A methionine on a helix of the target, a MerR-family transcriptional regulator from Cyanophyceae, lies amid a mostly hydrophobic surface covered by our 94-residue minibinder. All structures and outcomes here are predictions from a structural model, plausible but never measured.

Target sequence: MISNLSLSSVVWSEAGDRLYSFEQVAYLTQTSVLLLERFARLGLIEPVGIMLRRQDMFRVVQIQRLHRDLNLNWVGAAMVLDMVTEIDQLKAQLRAYRAELQIRN

Starting binder: SRADRQLARFRLLAEGVDPKRVDAIARAYEEIERELESPDPEKRESAKERKIAVLAFFLAIILEKDGPPEIAESVARSIFEPLGGFDRFLRFFS

Here is the predicted structure of the unmutated complex.
Amino acid sequence: MISNLSLSSVVWSEAGDRLYSFEQVAYLTQTSVLLLERFARLGLIEPVGIMLRRQDMFRVVQIQRLHRDLNLNWVGAAMVLDMVTEIDQLKAQLRAYRAELQIRN
Amino acid sequence: SRADRQLARFRLLAEGVDPKRVDAIARAYEEIERELESPDPEKRESAKERKIAVLAFFLAIILEKDGPPEIAESVARSIFEPLGGFDRFLRFFS
Repeated sequence: MISNLSLSSVVWSEAGDRLYSFEQVAYLTQTSVLLLERFARLGLIEPVGIMLRRQDMFRVVQIQRLHRDLNLNWVGAAMVLDMVTEIDQLKAQLRAYRAELQIRN
Repeated sequence: SRADRQLARFRLLAEGVDPKRVDAIARAYEEIERELESPDPEKRESAKERKIAVLAFFLAIILEKDGPPEIAESVARSIFEPLGGFDRFLRFFS
């Protein structure tokens, strides 16, 4: 829910993604525009023009949690996030494959 | 690519690690990425298992260098236990 933000400030990309300004994301994630700009420069989020996607907002929150909880710098936190996410995806794919083989056996 | 970016960041964080081991892991990572696109489903699934091991190794290095020791130890156990322990992990680089 973004009831604290004007709905007129919500924009949609050509791909149908909901877009947020840096100011909106900073408010919702309890960060600052300067920090979000640094995240963009470091390649930790990928702006769409001067806007951010909803997935970037969730990514900012997750990076902040890892930074706080594991005492990692921003790049390290993003790396951990990406690696844990991919490990979980690969495990799910392996479980599905192994289950399919057991059905055939 | 995402894979290229992960490997580049790993090389930066692996400063101080034996260069021959870093190079061996990098070659394994690149081969894994190629095999993930194999038409043979057994090779694709084997590559996924090996990628989990390589990503777990990257995590262990990152957490050992920068994370609290007690959290790094707990995370390492959680990662390596399902993979059959650290010794099985090392066989991927033999």

That methionine is the target's M83, and the binder's third helix runs across it. Mutations are always in the binder, and each variant is built on and compared with the running best, initially the starting design.

We begin with F10M/F58L. F10, in helix 1, grazes target M79, while F58, in helix 3, rests on target M83. At first pass, the pair is predicted to hurt binding. Both replacements keep the same partners, so the contacts offer no explanation.

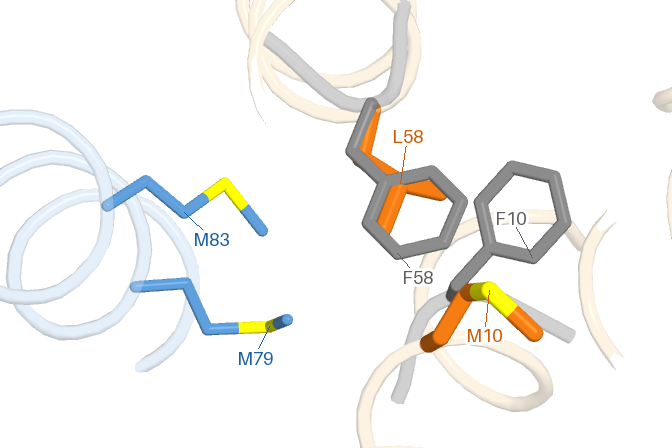
F10M/F58L beside target M79 and M83, with old side chains in gray, new ones in orange and target residues in blue. Here and below, any dashes link polar atoms that lie close in one sampled model; the text goes by what most predictions agree on, which may be fewer bonds.

Now take F58L alone, replacing the ring against target M83. This sequence is predicted to bind more loosely. Leucine still meets M83, perhaps with a poorer fit, and this mutation could account for the previous loss.

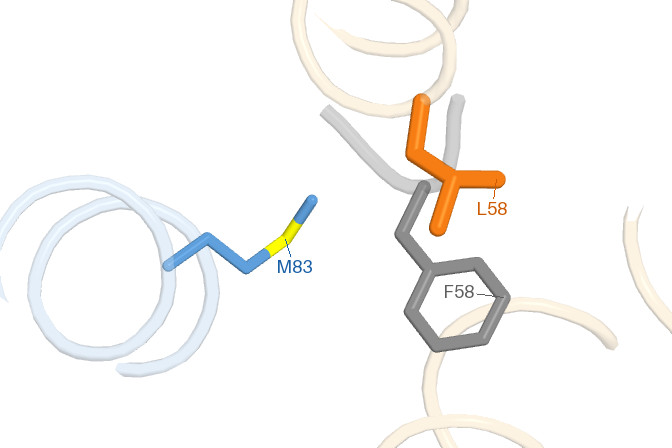
F58L beside target M83.

In K51R/P68D, helix 3's K51 lies against target L90 and forms a salt bridge with target E86, while the loop residue P68 contacts target L70. The variant is computed to perform worse than the running best. Arginine keeps the lysine's contacts, but aspartate hardly reaches L70, and a charge may suit that leucine poorly.

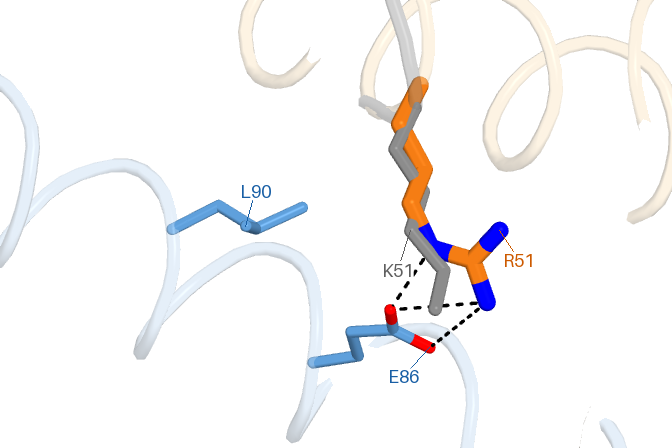
K51R with target E86 and L90.

L63W changes a helix 3 leucine that brushes target L70 and L72. It yields a looser binder in the model. Tryptophan does settle against L70, but the distant binder E45 loses target L94, suggesting that the bulky ring shifts the helix.

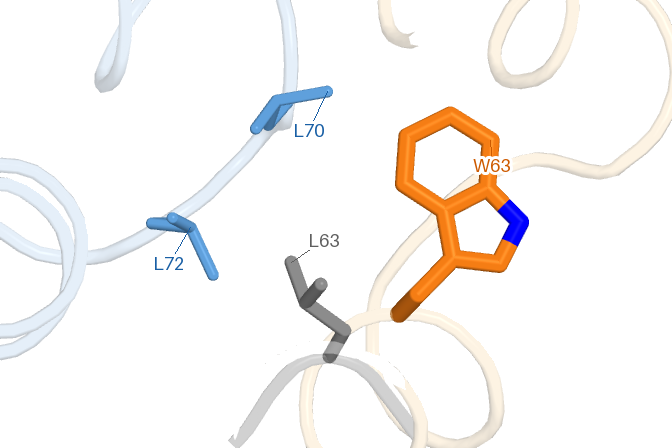
L63W near target L70 and L72.

L59M/I62Y alters two helix 3 residues: L59 touches target V80, M83 and V84, and I62 touches target M79 and M83. With both mutations in, predicted affinity falls. Methionine keeps the leucine's partners, whereas tyrosine moves to target L72, G76 and V80. Abandoning the two target methionines may be the cost.

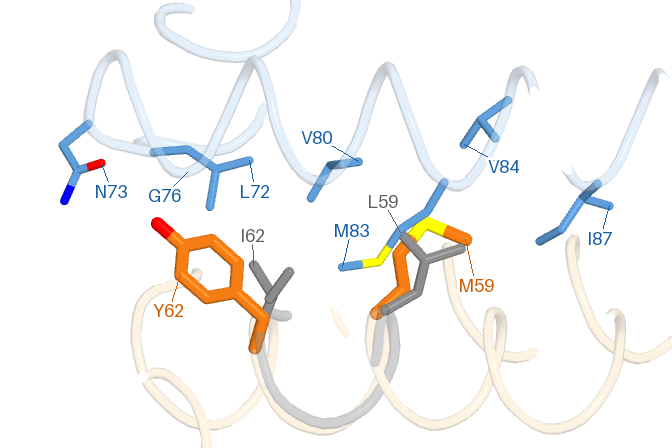
L59M/I62Y among target L72, G76, V80, M83 and V84.

L59I/D66A pairs the same leucine with a helix 3 aspartate that skirts the target's L70, N71 and L72 loop. The prediction is that it helps binding, and it becomes the running best. I59 keeps only M83, and A66 remains at the loop's edge. Removing a charge beside leucines may help, as may easing the repulsion between binder E33 and target E86, but neither mutation is tested alone.

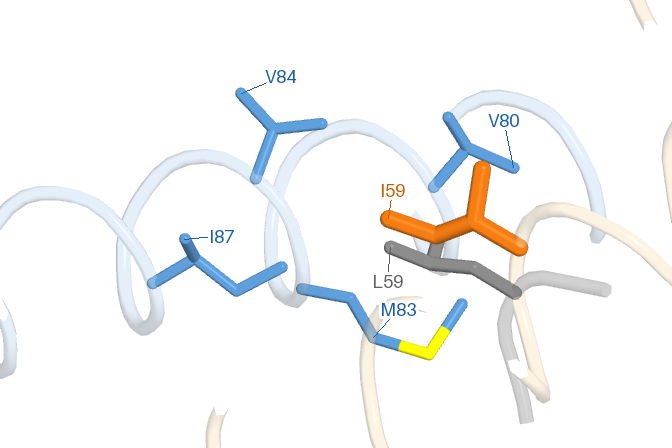
L59I with target V80, M83, V84 and I87.

Next is E42L/L63I, both in helix 3. E42 grazes target Y97, and L63 now leans on target L70. The sequence is expected to bind about as tightly, so the running best stays. Both contacts persist, and isoleucine, the same size as leucine, appears tolerated.

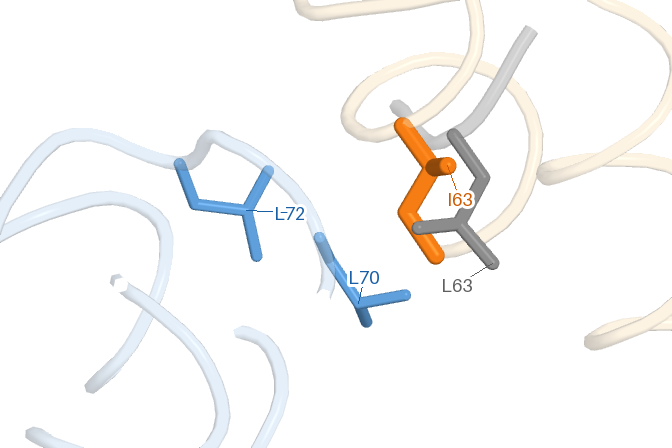
L63I beside target L70 and L72.

E49W/K51N replaces two charged helix 3 residues. E49 touches target L94 and pairs with target R98, while K51 touches target L90 and pairs with target E86. In the model, this variant performs far worse than the running best. Both leucine contacts survive, but both salt bridges go, although binder E45 takes up R98. Lost charge pairing or tryptophan's bulk could be responsible.

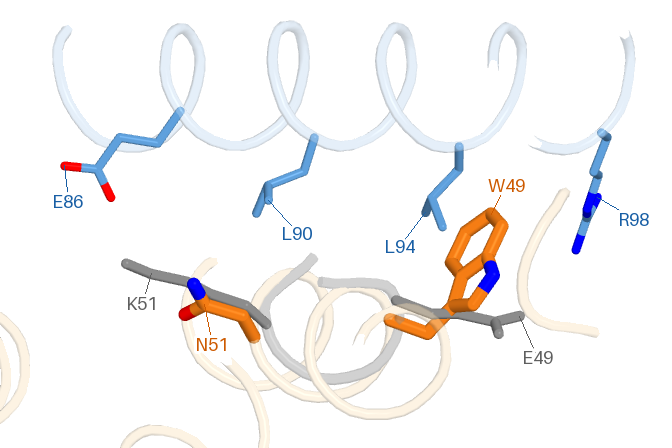
E49W/K51N facing target E86, L90, L94 and R98.

In L13I/P41E, helix 1's L13 covers target G76 and M79, and helix 3's P41 just reaches target Y97. The pair yields a binder predicted to match the running best and is not kept. I13 gives up G76. E41 gains contact with Y97 and a salt bridge to target R104, but sits near target E100, so gains and losses may cancel.

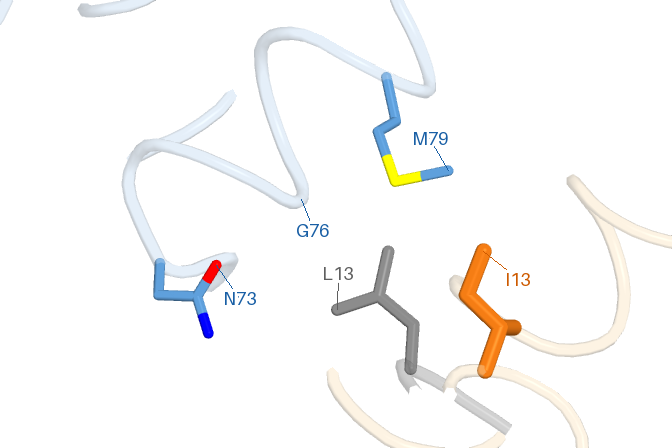
L13I near target N73, G76 and M79.

R2E/F10L changes helix 1, where R2 lies only loosely near target E86 and F10 now rests on target M79. When you put these in, computed affinity falls. Neither new residue holds a steady target contact, and binder L13 loses target G76. Helix 1 may be less well seated, or the new acid may repel E86.

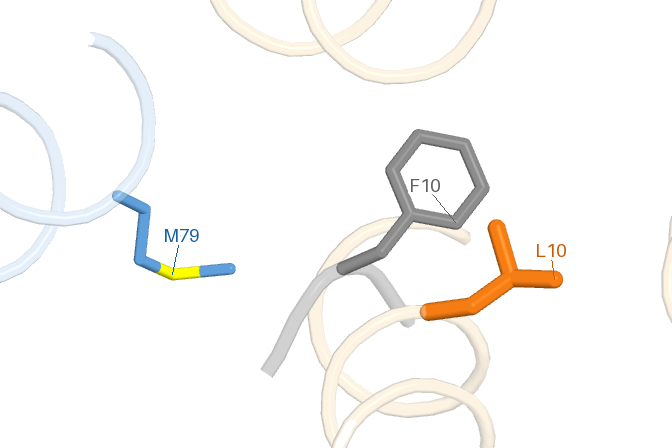
F10L near target M79.

I59T/A66L revisits I59, on target M83, and A66, at the edge of the target loop. A first look at the prediction says it hurts binding. T59 moves to target V80 and L66 reaches target L72, while helix 1 loses contacts. A polar hydroxyl may sit badly in this oily patch, though the larger residue at 66 could also contribute.

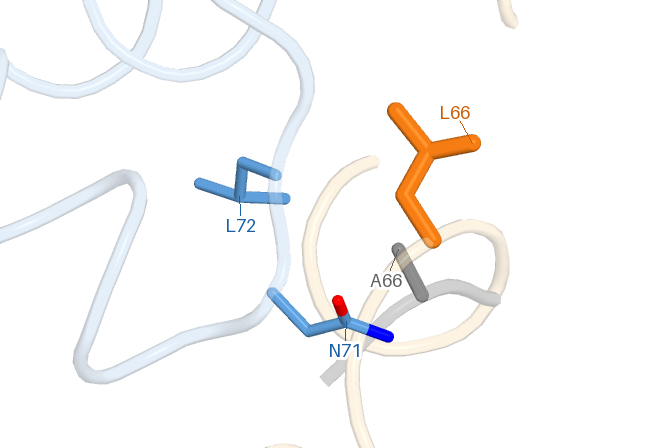
A66L beside target N71 and L72.

E49D/I52E shortens the glutamate that meets target L94 and R98, and replaces a helix 3 isoleucine lying on target L90 and K91. The sequence is predicted to bind far more loosely. D49 keeps the salt bridge but loses L94, and E52 keeps K91 but loses L90. Uncovering both leucines and placing a charge beside them is the likely cost.

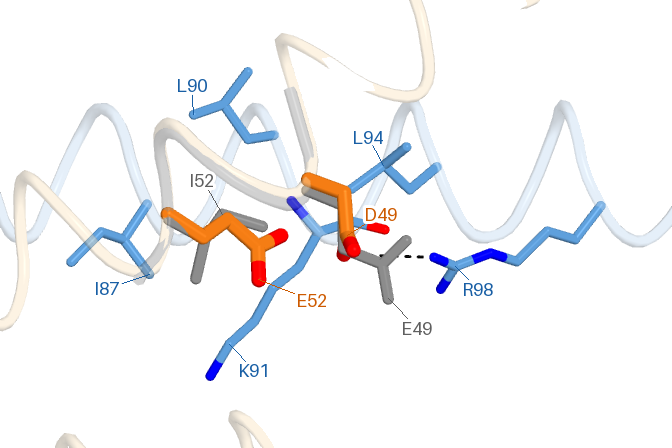
E49D/I52E with target I87, L90, K91, L94 and R98.

L13Q/F58I changes the leucine over target G76 and M79 and the ring on target M83. The variant is modelled to outperform the running best and takes its place. Q13 keeps G76 and hydrogen-bonds to target N73, I58 stays on M83, and binder R9 gains target V75. The new hydrogen bond is a plausible reason, but isoleucine may also fit where leucine did not.

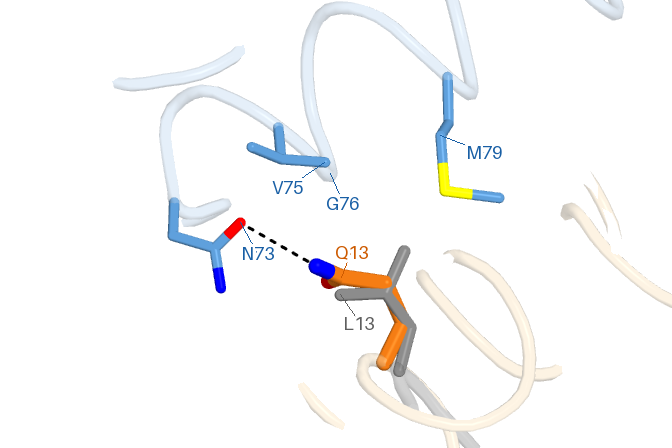
L13Q with target N73, V75, G76 and M79.

E49M/F89M replaces E49, on target L94 and R98, and helix 5's F89, on target L70 and V84. It yields a binder computed to be roughly equivalent, and the running best stands. M49 keeps L94 without the salt bridge, while M89 has no steady contact. That bridge therefore looks dispensable, hinting that K51N or tryptophan's bulk drove the loss with E49W/K51N.

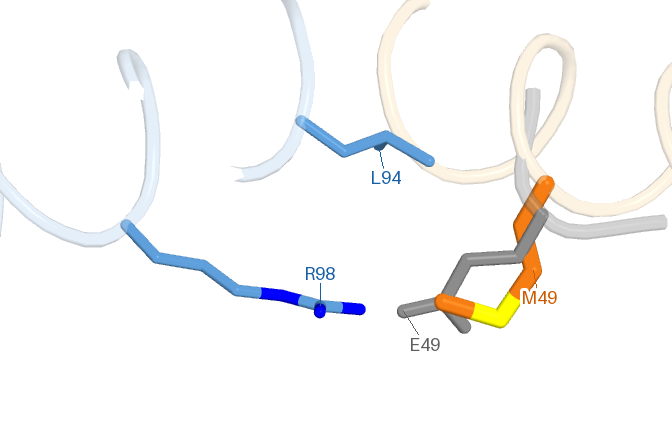
E49M beside target L94 and R98.

P68Q changes the loop proline, which by now has no lasting target contact. With it in the binder, predicted affinity rises, and we carry it forward. Glutamine lies against target L70 and hydrogen-bonds to its backbone. Unlike the aspartate tried earlier, it is uncharged, longer and able to donate a hydrogen bond, which probably suits this loop.

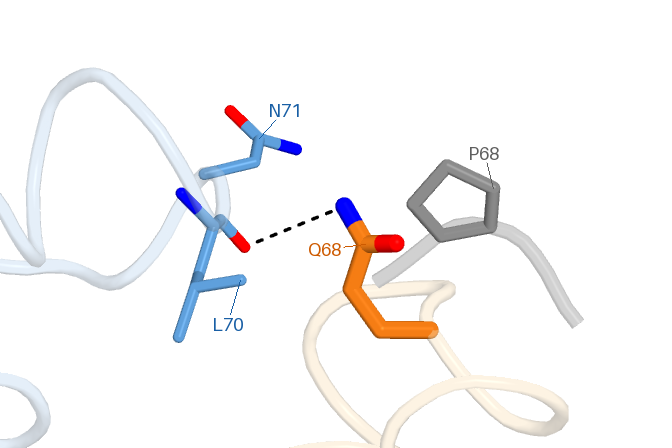
P68Q with target L70 and N71, the old binder laid onto the new pose.

In Q13W/E42V, Q13 bonds to target N73 and touches target G76, while E42 grazes target Y97. On first reading, the model says this hurts binding. W13 trades both partners for target M79, and binder R9 loses a hydrogen bond to the backbone of target L42. V42 remains marginal, so the lost polar contacts are the likelier cause.

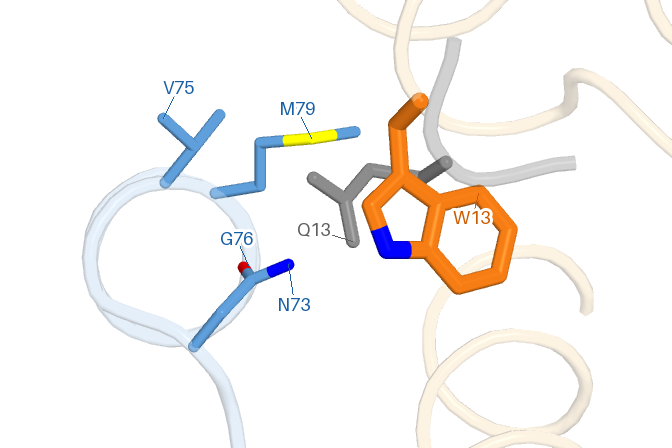
Q13W near target N73, V75, G76 and M79.

E45D/L63D alters helix 3 at E45, on target Y97, and L63, now on target L72. The sequence is expected to bind far more loosely. D45 adds target L94 and a salt bridge to target R98, but D63 scarcely touches target L70, and binder Q68 loses its hydrogen bond. A charge beside the loop's leucines probably outweighs the gains.

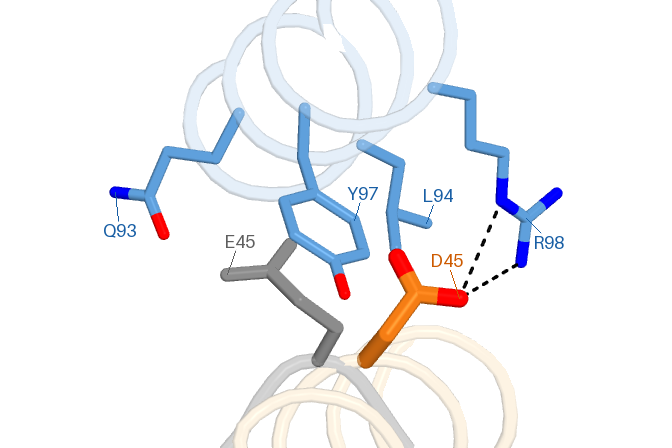
E45D with target Q93, L94, Y97 and R98.

P41L/A56V enlarges two helix 3 residues that only brush the target, at Y97 and I87 respectively. The variant is predicted to perform on par with the running best and is not kept. L41 settles on Y97 and V56 stays marginal, while binder I52 loses target I87, perhaps offsetting the gain.

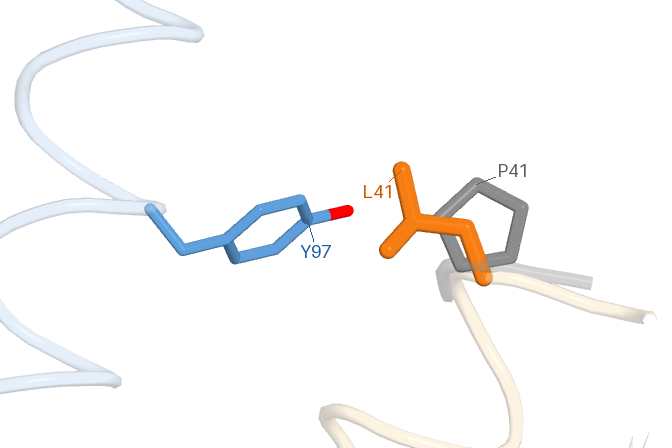
P41L beside target Y97.

The best design overall carries L13Q/F58I/L59I/D66A/P68Q. It is predicted to bind far better than the start, with a confidently modelled interface.

Final binder: SRADRQLARFRLQAEGVDPKRVDAIARAYEEIERELESPDPEKRESAKERKIAVLAFIIAIILEKAGQPEIAESVARSIFEPLGGFDRFLRFFS

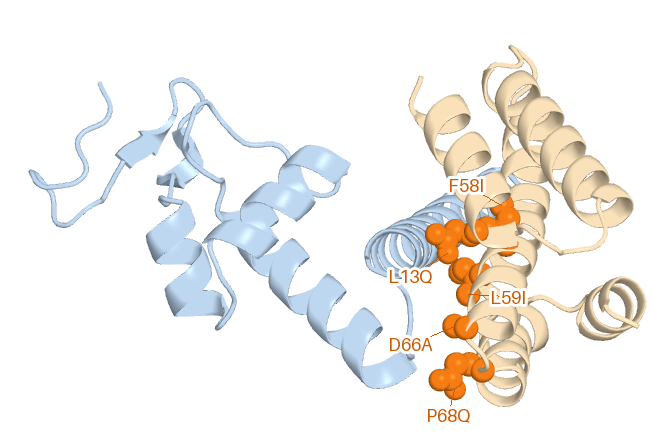
The final complex, with the target in pale blue, the binder in pale orange and side chains that differ from the start as orange spheres.

What does this target want? The predictions favor medium-sized aliphatic side chains along binder helix 3: I52, L55, I58, I59 and I62 cover the target's hydrophobic stripe from M79 through M83 to L90, and leucine or isoleucine at 63 meets the adjoining loop. Shape matters too, since leucine at 58 is disfavored.

Around that core, they favor uncharged residues at the target's loop: Q13 for N73, Q68 for the L70 backbone and a small A66 beside N71. They also favor retaining binder R9 against target V75 and M79, K48 against Q93 and K51 paired with E86. Position 49 accepts glutamate or methionine, and positions 41 and 42 appear permissive.

The predictions argue against acids at binder positions 52, 63 and 68, threonine at 59, and large aromatics at 13, 49, 62 and 63, though most of these warnings come from paired mutations and remain inferences.